# Side-chain replacements in a nanobody against a peptidase C39-like protein

An aspartate on a strand of the target, a bacterial peptidase C39-like domain-containing protein, presented both its charge and its backbone to the 124-residue nanobody examined here. All structures and outcomes were computed rather than measured, so every effect on binding is a prediction.

Target sequence: MLKKVINVPYIDQTKDWPTGCESVSAVMLLKYLGIDITVEEFVERHLERKPLFEKDGRLYGADPRKVFVGSPADENSMGCYAPVIRKALKGALCRAAECGTGLQGTVQDVWEPVDLTGVPVEVLLREYINNDMPVIFWASIDLKETYAGPEWIVADTGETFEWRSNEHCMLLVGYDEENYYFNDPWHNHGLIGYGRKLVEKRHAEQYEMAVSVRKERKEND

Starting nanobody: DVQLVESGGGLVQPGGSLRLSCAASGFTFDDYVISWFRQAPGKEREFIGAIRGLEDITYYAVSEKGRFTISRDNSKNTLYLQMNSLRPEDTAVYYCAARPLFPTKGQRPRPRYWGQGTLVTVSS

Predicted complex (target, then binder):
């Protein structure tokens, strides 16, 4: 009977990052990789953000596939989708590699981010969890249903975007026959197990969004 | 317009090999999961495997693992399905399909664009 749980340092989002589940989950992954970065540093240096704003009685904002809508420190903010976290991770990983290279003067493993949106959970387990690599994973708070949130006009396209409230992002760290295990940054949940079928349903409802890292390939042939 | 065109089908003897191509145009691989499916007469369409374009992540149906390989030519907008150790039960029309990562609101994630298919016949 196989059970796998990766030991990853836990970070809670409640006090300082009420809408920052994606950033907190990303920083837990980075700390697991040995990268000394705070959530504040990740957000300030690497997370592109744009606020919602009102113009002529209409609400405007950005596309959450491109930037974080609002601020992770602001409880009235929205969030972001997987491509935003992939981009932020690229910035953080590049900086860590540069600092390591400059400080030590030696070649080290270079991580690259990978957007795993649309990849089945079975594959995430086989290719990542079983290889001791956690996965940043979208679902919902307490695995409850999402519901209609604010709508806004995306300035670039003129199209209306409807936010789904109660969406959530956690760090997938393990599984057994019955549960998937997460470091869930929501309200001191810590390391928590959720039932496999419900997790898969809520994940699919969030476009199967996931992000992790892999070793950058260097082909010498 | 997104277009997918399969080619490379034909008649092959049991135990043989065949390489299918899927020429794609009108889209960015970053925005899609590209998959191979097949459909034998009188049967449901069957998933074979998929690739996440730019991320170069491949995965396969459990039943097909080990005999079939999906690959991409980085200099071309073409995907391949290499099929080895072919059996008569592999006889089917093979389809390439593209699924958007973020479908239109209210739609389930599923393939949106399909090629016309290419027939593979495995017979002695």
């Amino acid at each position: 009977m196989l059970k796998k749980v990766i030991n990853v340092p836990y970070i809670d989002q409640t006090k300082d990052w009420p809408t920052g589940c994606e950033s907190v989950s990303a920083v837990m992954l980075l700390k697991y990789l040995g990268i000394d970065i705070t959530v504040e540093e990740f957000v300030e240096r690497h997370l592109e953000r744009k606020p919602l704003f009102e113009k002529d009685g209409r609400l405007y904002g950005a596309d959450p596939r491109k930037v974080f809508v609002g601020s992770p420190a602001d409880e009235n903010s929205m969030g972001c989708y997987a491509p935003v976290i992939r981009k932020a991770l690229k910035g953080a990983l590049c900086r860590a590699a540069e600092c390591g290279t400059g400080l030590q003067g030696t070649v080290q493993d270079v991580w690259e981010p990978v957007d795993l949106t649309g990849v089945p959970v079975e594959v995430l387990l086989r290719e990542y969890i079983n290889n001791d690599m956690p996965v940043i994973f979208w679902a919902s708070i307490d695995l409850k249903e999402t519901y209609a949130g604010p709508e806004w006009i995306v300035a670039d396209t003129g199209e209306t975007f409807e936010w789904r409230s109660n969406e959530h992002c956690m760090l997938l760290v393990g599984y057994d026959e019955e549960n998937y295990y997460f470091n869930d940054p929501w309200h001191n949940h810590g390391l928590i197990g959720y039932g496999r079928k419900l997790v898969e349903k809520r994940h699919a409802e969030q476009y199967e969004m996931a992000v992790s890292v892999r070793k950058e390939r260097k082909e010498n042939d | 317009d997104v277009q997918l065109v399969e080619s490379g089908g034909g008649l092959v003897q049991p135990g043989g090999s065949l390489r299918l191509s899927c020429a794609a145009s009108g889209f960015t691989f970053d925005d899609y999961v590209i998959s191979w499916f097949r459909q034998a007469p009188g049967k449901e369409r069957e998933f074979i495997g998929a690739i996440r374009g730019l991320e170069d992540i491949t995965y396969y149906a459990v039943s097909e693992k080990g005999r079939f390989t999906i690959s991409r030519d980085n200099s071309k907008n073409t995907l391949y399905l290499q099929m080895n150790s072919l059996r008569p039960e592999d006889t089917a029309v093979y389809y390439c399909a593209a699924r958007p990562l973020f479908p239109t609101k209210g739609q389930r994630p599923r393939p949106r664009y399909w090629g016309q298919g290419t027939l593979v016949t495995v017979s002695s």

Numbering is sequential along each chain and follows no antibody scheme. All replacements were in the nanobody, and each variant was built from and compared with the best design so far, the incumbent.

## CDR2 and CDR3 around target residues 115–118

Arg52Gly/Tyr59Phe was predicted to weaken binding greatly. In the starting CDR2, Arg52 formed a salt bridge with target Asp115 and hydrogen-bonded to the backbone of Asp115 and Thr117. Binder Tyr59 hydrogen-bonded to the backbone of target Gly118 and lay against Val119, Pro120 and Val123. The variant lacked both the guanidinium and the hydroxyl and could not be placed reliably, leaving the share of each loss unresolved.

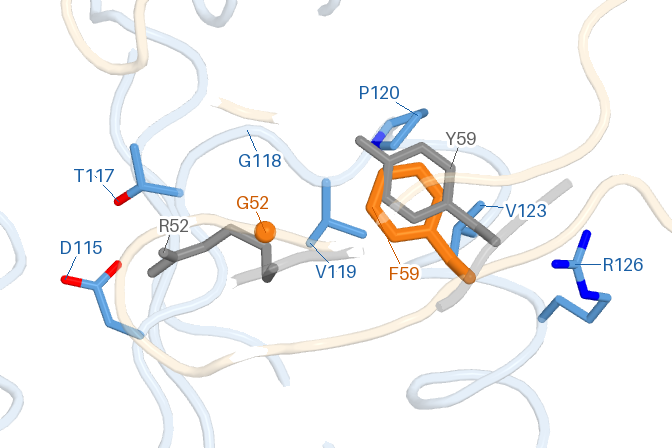
Tyr59Phe and Arg52Gly near target Asp115, Thr117, Gly118 and Pro120, with old side chains in gray, new ones in orange and target residues in blue. The close-ups each come from a single predicted structure, whose polar contacts are dashed; only those that persist from model to model count as bonds in the text.

The modelled interface of Arg52Ser/Glu55Leu was far poorer than the incumbent's. Binder Glu55 had paired with target Arg86 and Arg214, rested against Val114 and hydrogen-bonded to the Asp115 backbone. Serine is much shorter than arginine and leucine has no polar group, so the original salt bridges at both positions were no longer possible. No dependable pose emerged.

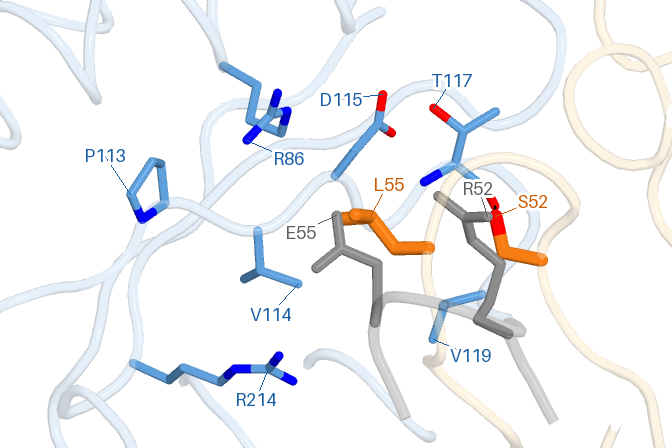
Glu55Leu and Arg52Ser beside target Arg86, Asp115, Thr117 and Arg214.

The Arg52Lys/Leu101Phe variant was expected to bind much worse. Its placement was uncertain even though lysine preserved the positive charge. An amine may not reproduce the spread of hydrogen bonds offered by arginine's flat guanidinium. Alternatively, phenylalanine may have been too bulky where Leu101, in CDR3, had leaned on target Thr117.

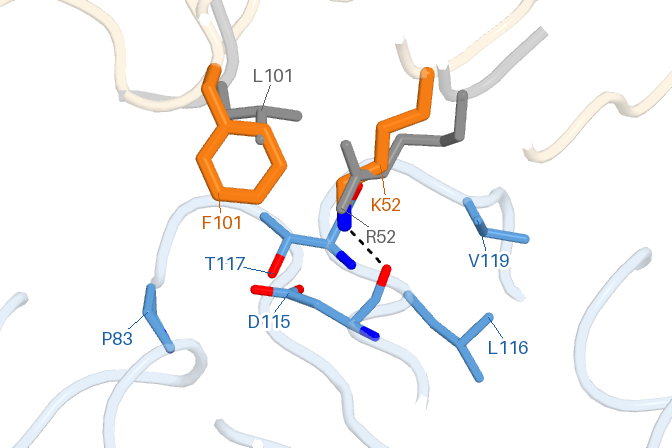
Arg52Lys and Leu101Phe with target Pro83, Asp115 and Thr117.

When binding was computed for Leu101Ile/Phe102Ser, the variant bound far less strongly than the incumbent. Binder Phe102 had nestled among target Arg65, Tyr81, Pro83, Tyr207 and Met209, a largely aromatic and nonpolar patch that serine could scarcely cover. Loss of the ring seemed a likelier cause than the conservative change at position 101, although no trustworthy pose was available to separate them.

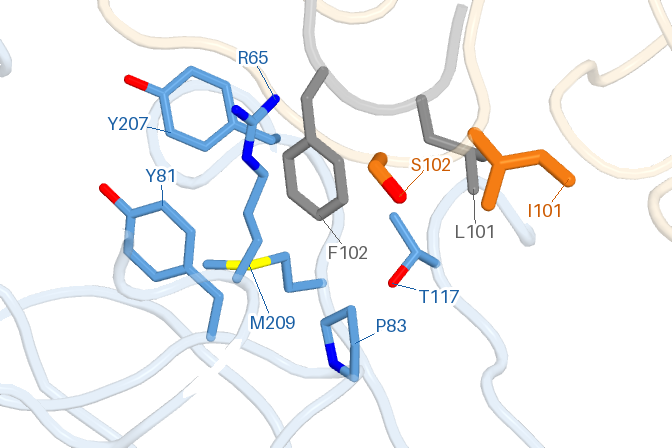
Phe102Ser and Leu101Ile among target Tyr81, Pro83, Thr117, Tyr207 and Met209.

Arg52Gly/Tyr59Gly sharply weakened predicted binding. It removed the side chains that had engaged the target from Asp115 to Val123, and the model found no convincing arrangement. The glycines may also have loosened CDR2. The starting design remained the incumbent.

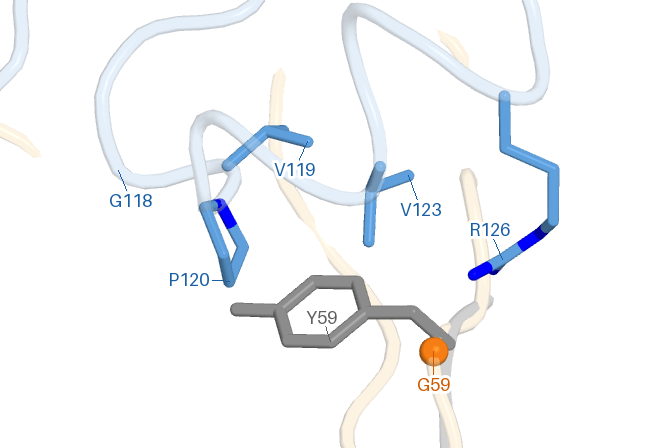
Tyr59Gly, laid onto the earlier design's pose, near target Gly118, Val119, Pro120 and Val123.

## The CDR2 turn and the edges of the site

For Glu55Val/Tyr59Phe, the modelled interface was better than the incumbent's. Binder Val55 gave up the glutamate's salt bridges and hydrogen bonds for nonpolar contact with target Val114 and Leu116. Binder Phe59 lost its contacts with target Gly118 and Val119 but stayed against Pro120 and Val123. Elsewhere, binder Val33 and Arg52 gained packing against target Gly118 and Val119, respectively, while binder Ile57 exchanged target Val114 for Glu127.

Nonpolar packing may have offset the lost polar bonds, but neither replacement could be credited alone. The tolerance of Phe59 here pointed to Arg52Gly as the main liability in Arg52Gly/Tyr59Phe. Both Val55 and Phe59 were carried forward.

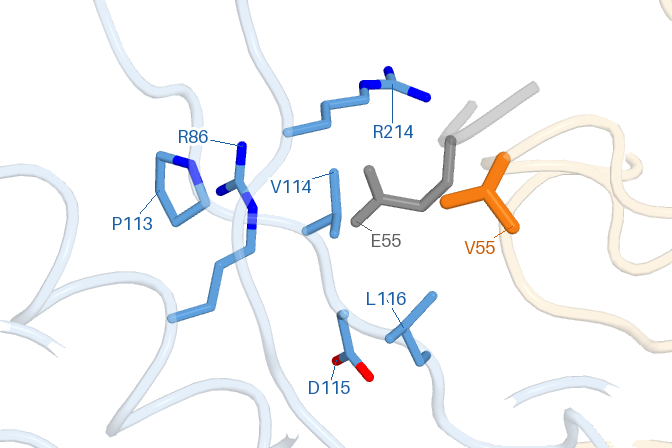
Glu55Val with target Arg86, Val114, Leu116 and Arg214.

The Leu54His/Leu101Glu variant was predicted to bind much worse. Binder Leu54 had only grazed target Asp115, whereas binder Leu101 had rested on target Thr117. Burying a carboxylate in place of that leucine could have been costly, but without a reliable pose the histidine could not be excluded as a cause.

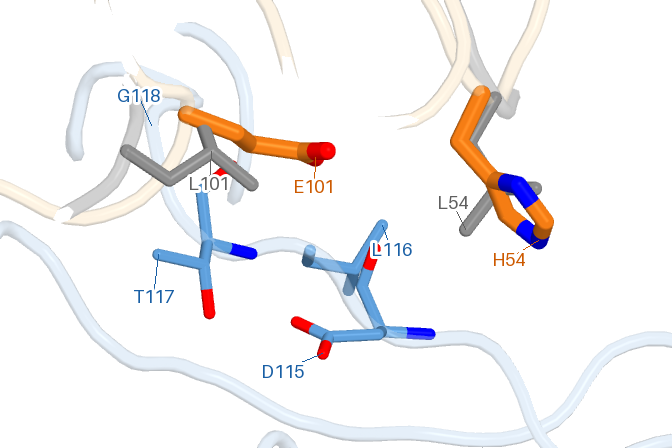
Leu101Glu and Leu54His, laid onto the earlier design's pose, along target Asp115 to Gly118.

Assessed in the model, Thr58Glu/Lys105His bound about as strongly as the incumbent. Binder residue 58 hydrogen-bonded to target Arg126 through its own backbone, which plausibly made its side chain exchangeable. Binder His105 lay against target Glu162, as the lysine had. Neither replacement was kept.

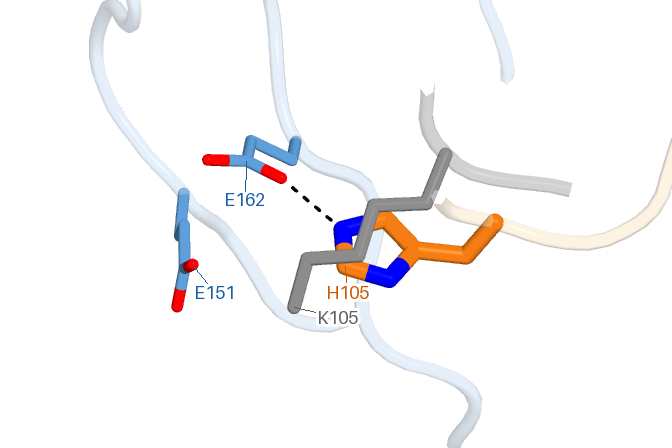
Lys105His near target Glu151 and Glu162.

Arg52Asn/Phe59Tyr was expected to weaken binding severely. Asparagine lacks the reach and charge with which binder Arg52 had engaged target Asp115, and the variant had no well-defined placement. Because tyrosine at position 59 had been accommodated in the starting complex, suspicion again fell on the loss of arginine.

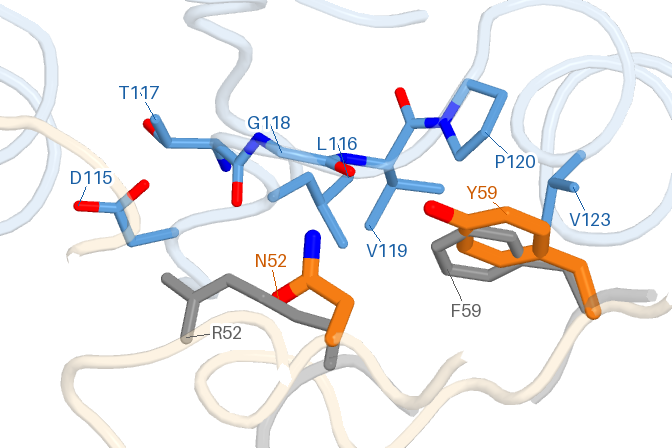
Phe59Tyr and Arg52Asn, laid onto the earlier design's pose, with target Asp115, Thr117, Pro120 and Val123.

The computed interface of Val55Lys/Pro109Tyr fell far below the incumbent's. Binder Val55 had contacted target Val114 and Leu116, while binder Pro109 had merely brushed target Ala204 and Tyr207. Lysine may have brought unfavorable charge near target Arg214, and tyrosine may have reshaped CDR3. The pose was too uncertain to decide between these explanations.

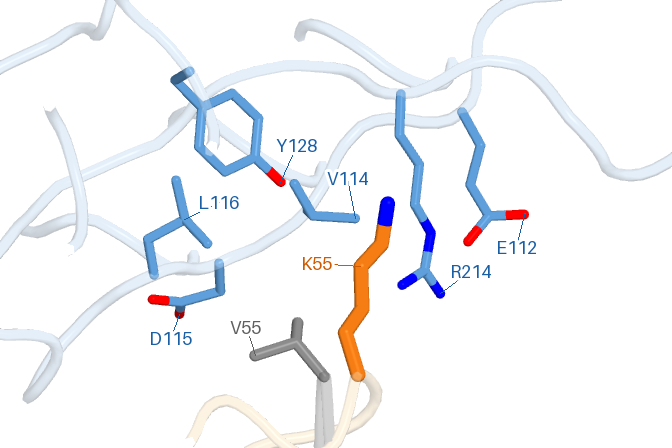
Val55Lys, laid onto the earlier design's pose, near target Val114, Leu116 and Arg214.

The Val55Gly/Asp56Gly variant was predicted to bind far worse. It lost the valine that had met target Val114 and Leu116, and could not be positioned with confidence. Binder Asp56 had made no persistent target contact, so any cost of replacing it was probably indirect, perhaps through the flexibility of consecutive glycines.

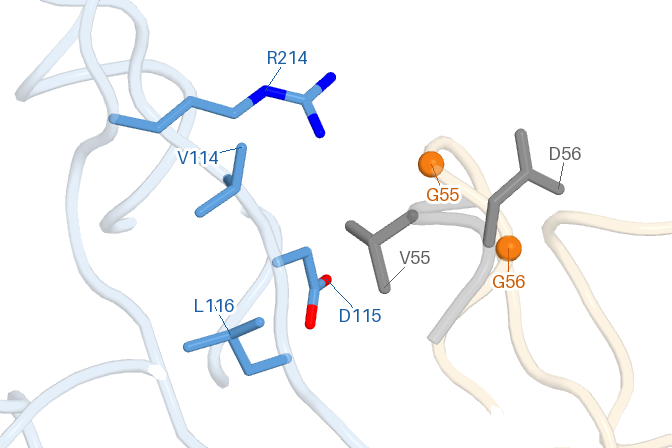
Val55Gly and Asp56Gly, laid onto the earlier design's pose, beside target Val114, Asp115, Leu116 and Arg214.

## CDR3 and the surface near target Arg86

When binding was modelled for Val55His/Lys105Pro, the variant bound more strongly than the incumbent. Whereas valine had touched target Val114 and Leu116, binder His55 lay against target Arg86, Val114 and Asp115. It also hydrogen-bonded to the Asp115 backbone and, through its own backbone, to target Arg214. At binder position 105, contact moved from target Glu162 to Arg164.

The pose shifted as well. Binder Phe59 reached target Val119, binder Pro109 settled on target Ala204, and binder Arg99 hydrogen-bonded to the backbone of target Tyr207. Binder Ile57 and Thr58 lost their respective contacts with target Glu127 and Arg126. Histidine's polar ring and proline's rigidity may each have helped, and both were carried forward.

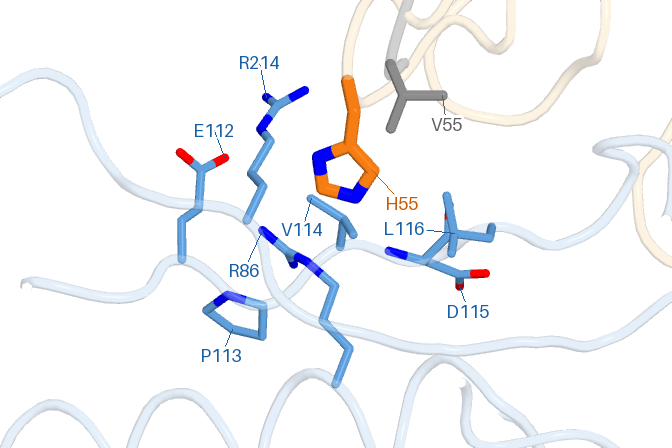
Val55His among target Arg86, Val114, Asp115 and Arg214.

Phe102Thr/Pro109Tyr greatly weakened predicted binding. Threonine could hardly span the patch around target Tyr81, Tyr207 and Met209 as phenylalanine had, and the proline resting on target Ala204 and Tyr207 was also gone. No credible pose resulted. Both a small polar residue at 102 and tyrosine at 109 had appeared in earlier poor variants, so either could have been responsible.

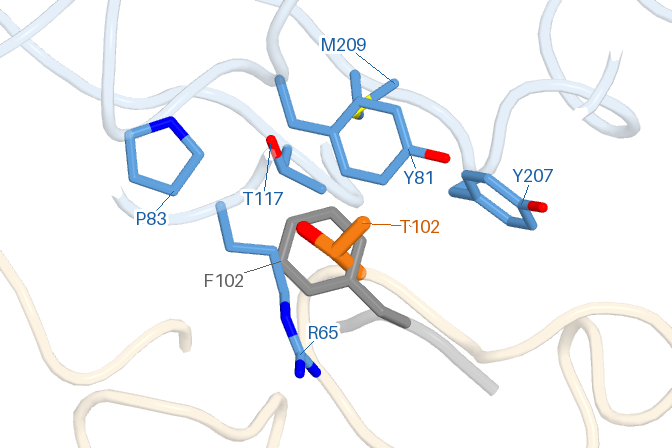
Phe102Thr with target Arg65, Tyr81, Pro83, Tyr207 and Met209.

The modelled interface of His55Ser/Arg108Pro was much worse than the incumbent's. Binder Ser55 lost the histidine's packing and hydrogen bonds and only skimmed target Asp115 and Arg214. Binder Pro108 scarcely reached target Ala204, against which the arginine had lain, and binder Val33 parted from target Gly118. Both new side chains appeared too short to maintain the earlier contacts.

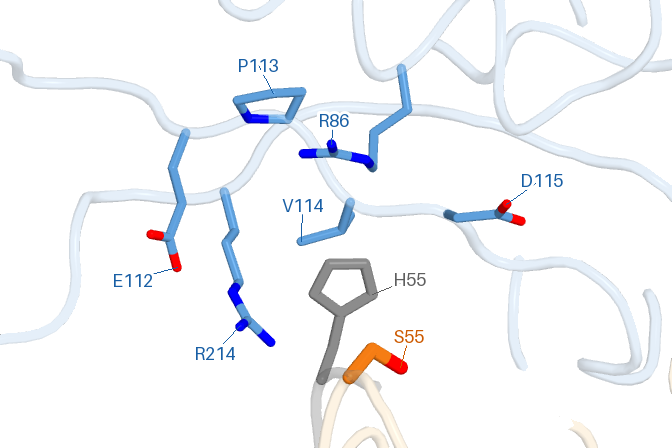
His55Ser near target Arg86, Val114, Asp115 and Arg214.

The Leu54Ser/His55Glu variant was predicted to bind better. Binder Glu55, a return to the starting residue, kept the histidine's contacts and added a salt bridge to target Arg86, despite lying near the like charge of Asp115. Binder Ser54 made no lasting contact, whereas leucine had rested on that same arginine. Binder Asp56 gained a salt bridge with target Arg217, and binder Gly106 formed a main-chain hydrogen bond with target Glu205, although binder Val33 left target Gly118. The added polar bonds plausibly outweighed the lost packing, and both replacements were retained.

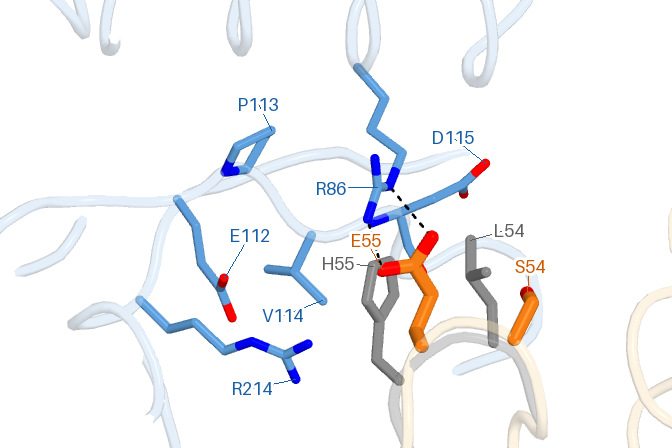
His55Glu and Leu54Ser beside target Arg86, Val114, Asp115 and Arg214.

## The whole interface

The best design overall differed from the start by Leu54Ser/Tyr59Phe/Lys105Pro. It was predicted to bind far better, and its interface was modelled with confidence.

Final nanobody: DVQLVESGGGLVQPGGSLRLSCAASGFTFDDYVISWFRQAPGKEREFIGAIRGSEDITFYAVSEKGRFTISRDNSKNTLYLQMNSLRPEDTAVYYCAARPLFPTPGQRPRPRYWGQGTLVTVSS

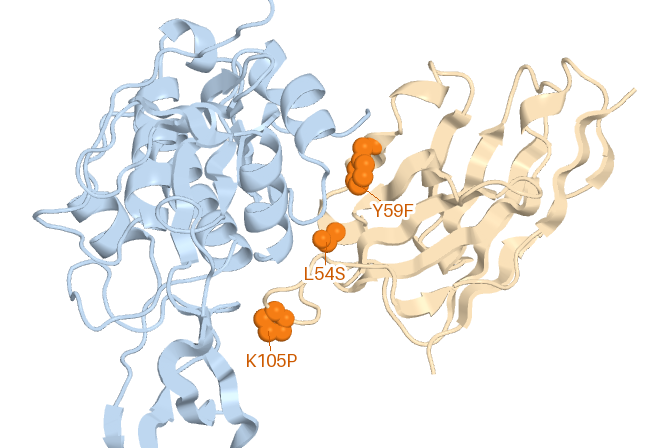
The final complex, with the target in pale blue, the binder in pale orange and the side chains that differ from the start as orange spheres.

Because replacements came in pairs, preferences at single positions remained inferences. The predictions favored arginine at binder position 52, meeting both the charge and the backbone of target Asp115, and phenylalanine at 102, covering the patch around target Tyr81 and Tyr207. Position 55 accepted valine, histidine or glutamate, all of which reached target Val114, and the best design combined glutamate there with Ser54. That design also placed an aromatic ring at 59 over target Pro120 and Val123, paired binder Arg99 with target Glu208, and held prolines at 105 and 109.

The predictions disfavored variants that replaced Arg52, even with lysine, or put a small polar residue at 102. With less certainty about the cause, they also argued against glycine, serine or lysine at 55, changes to Leu101, proline at 108 and tyrosine at 109.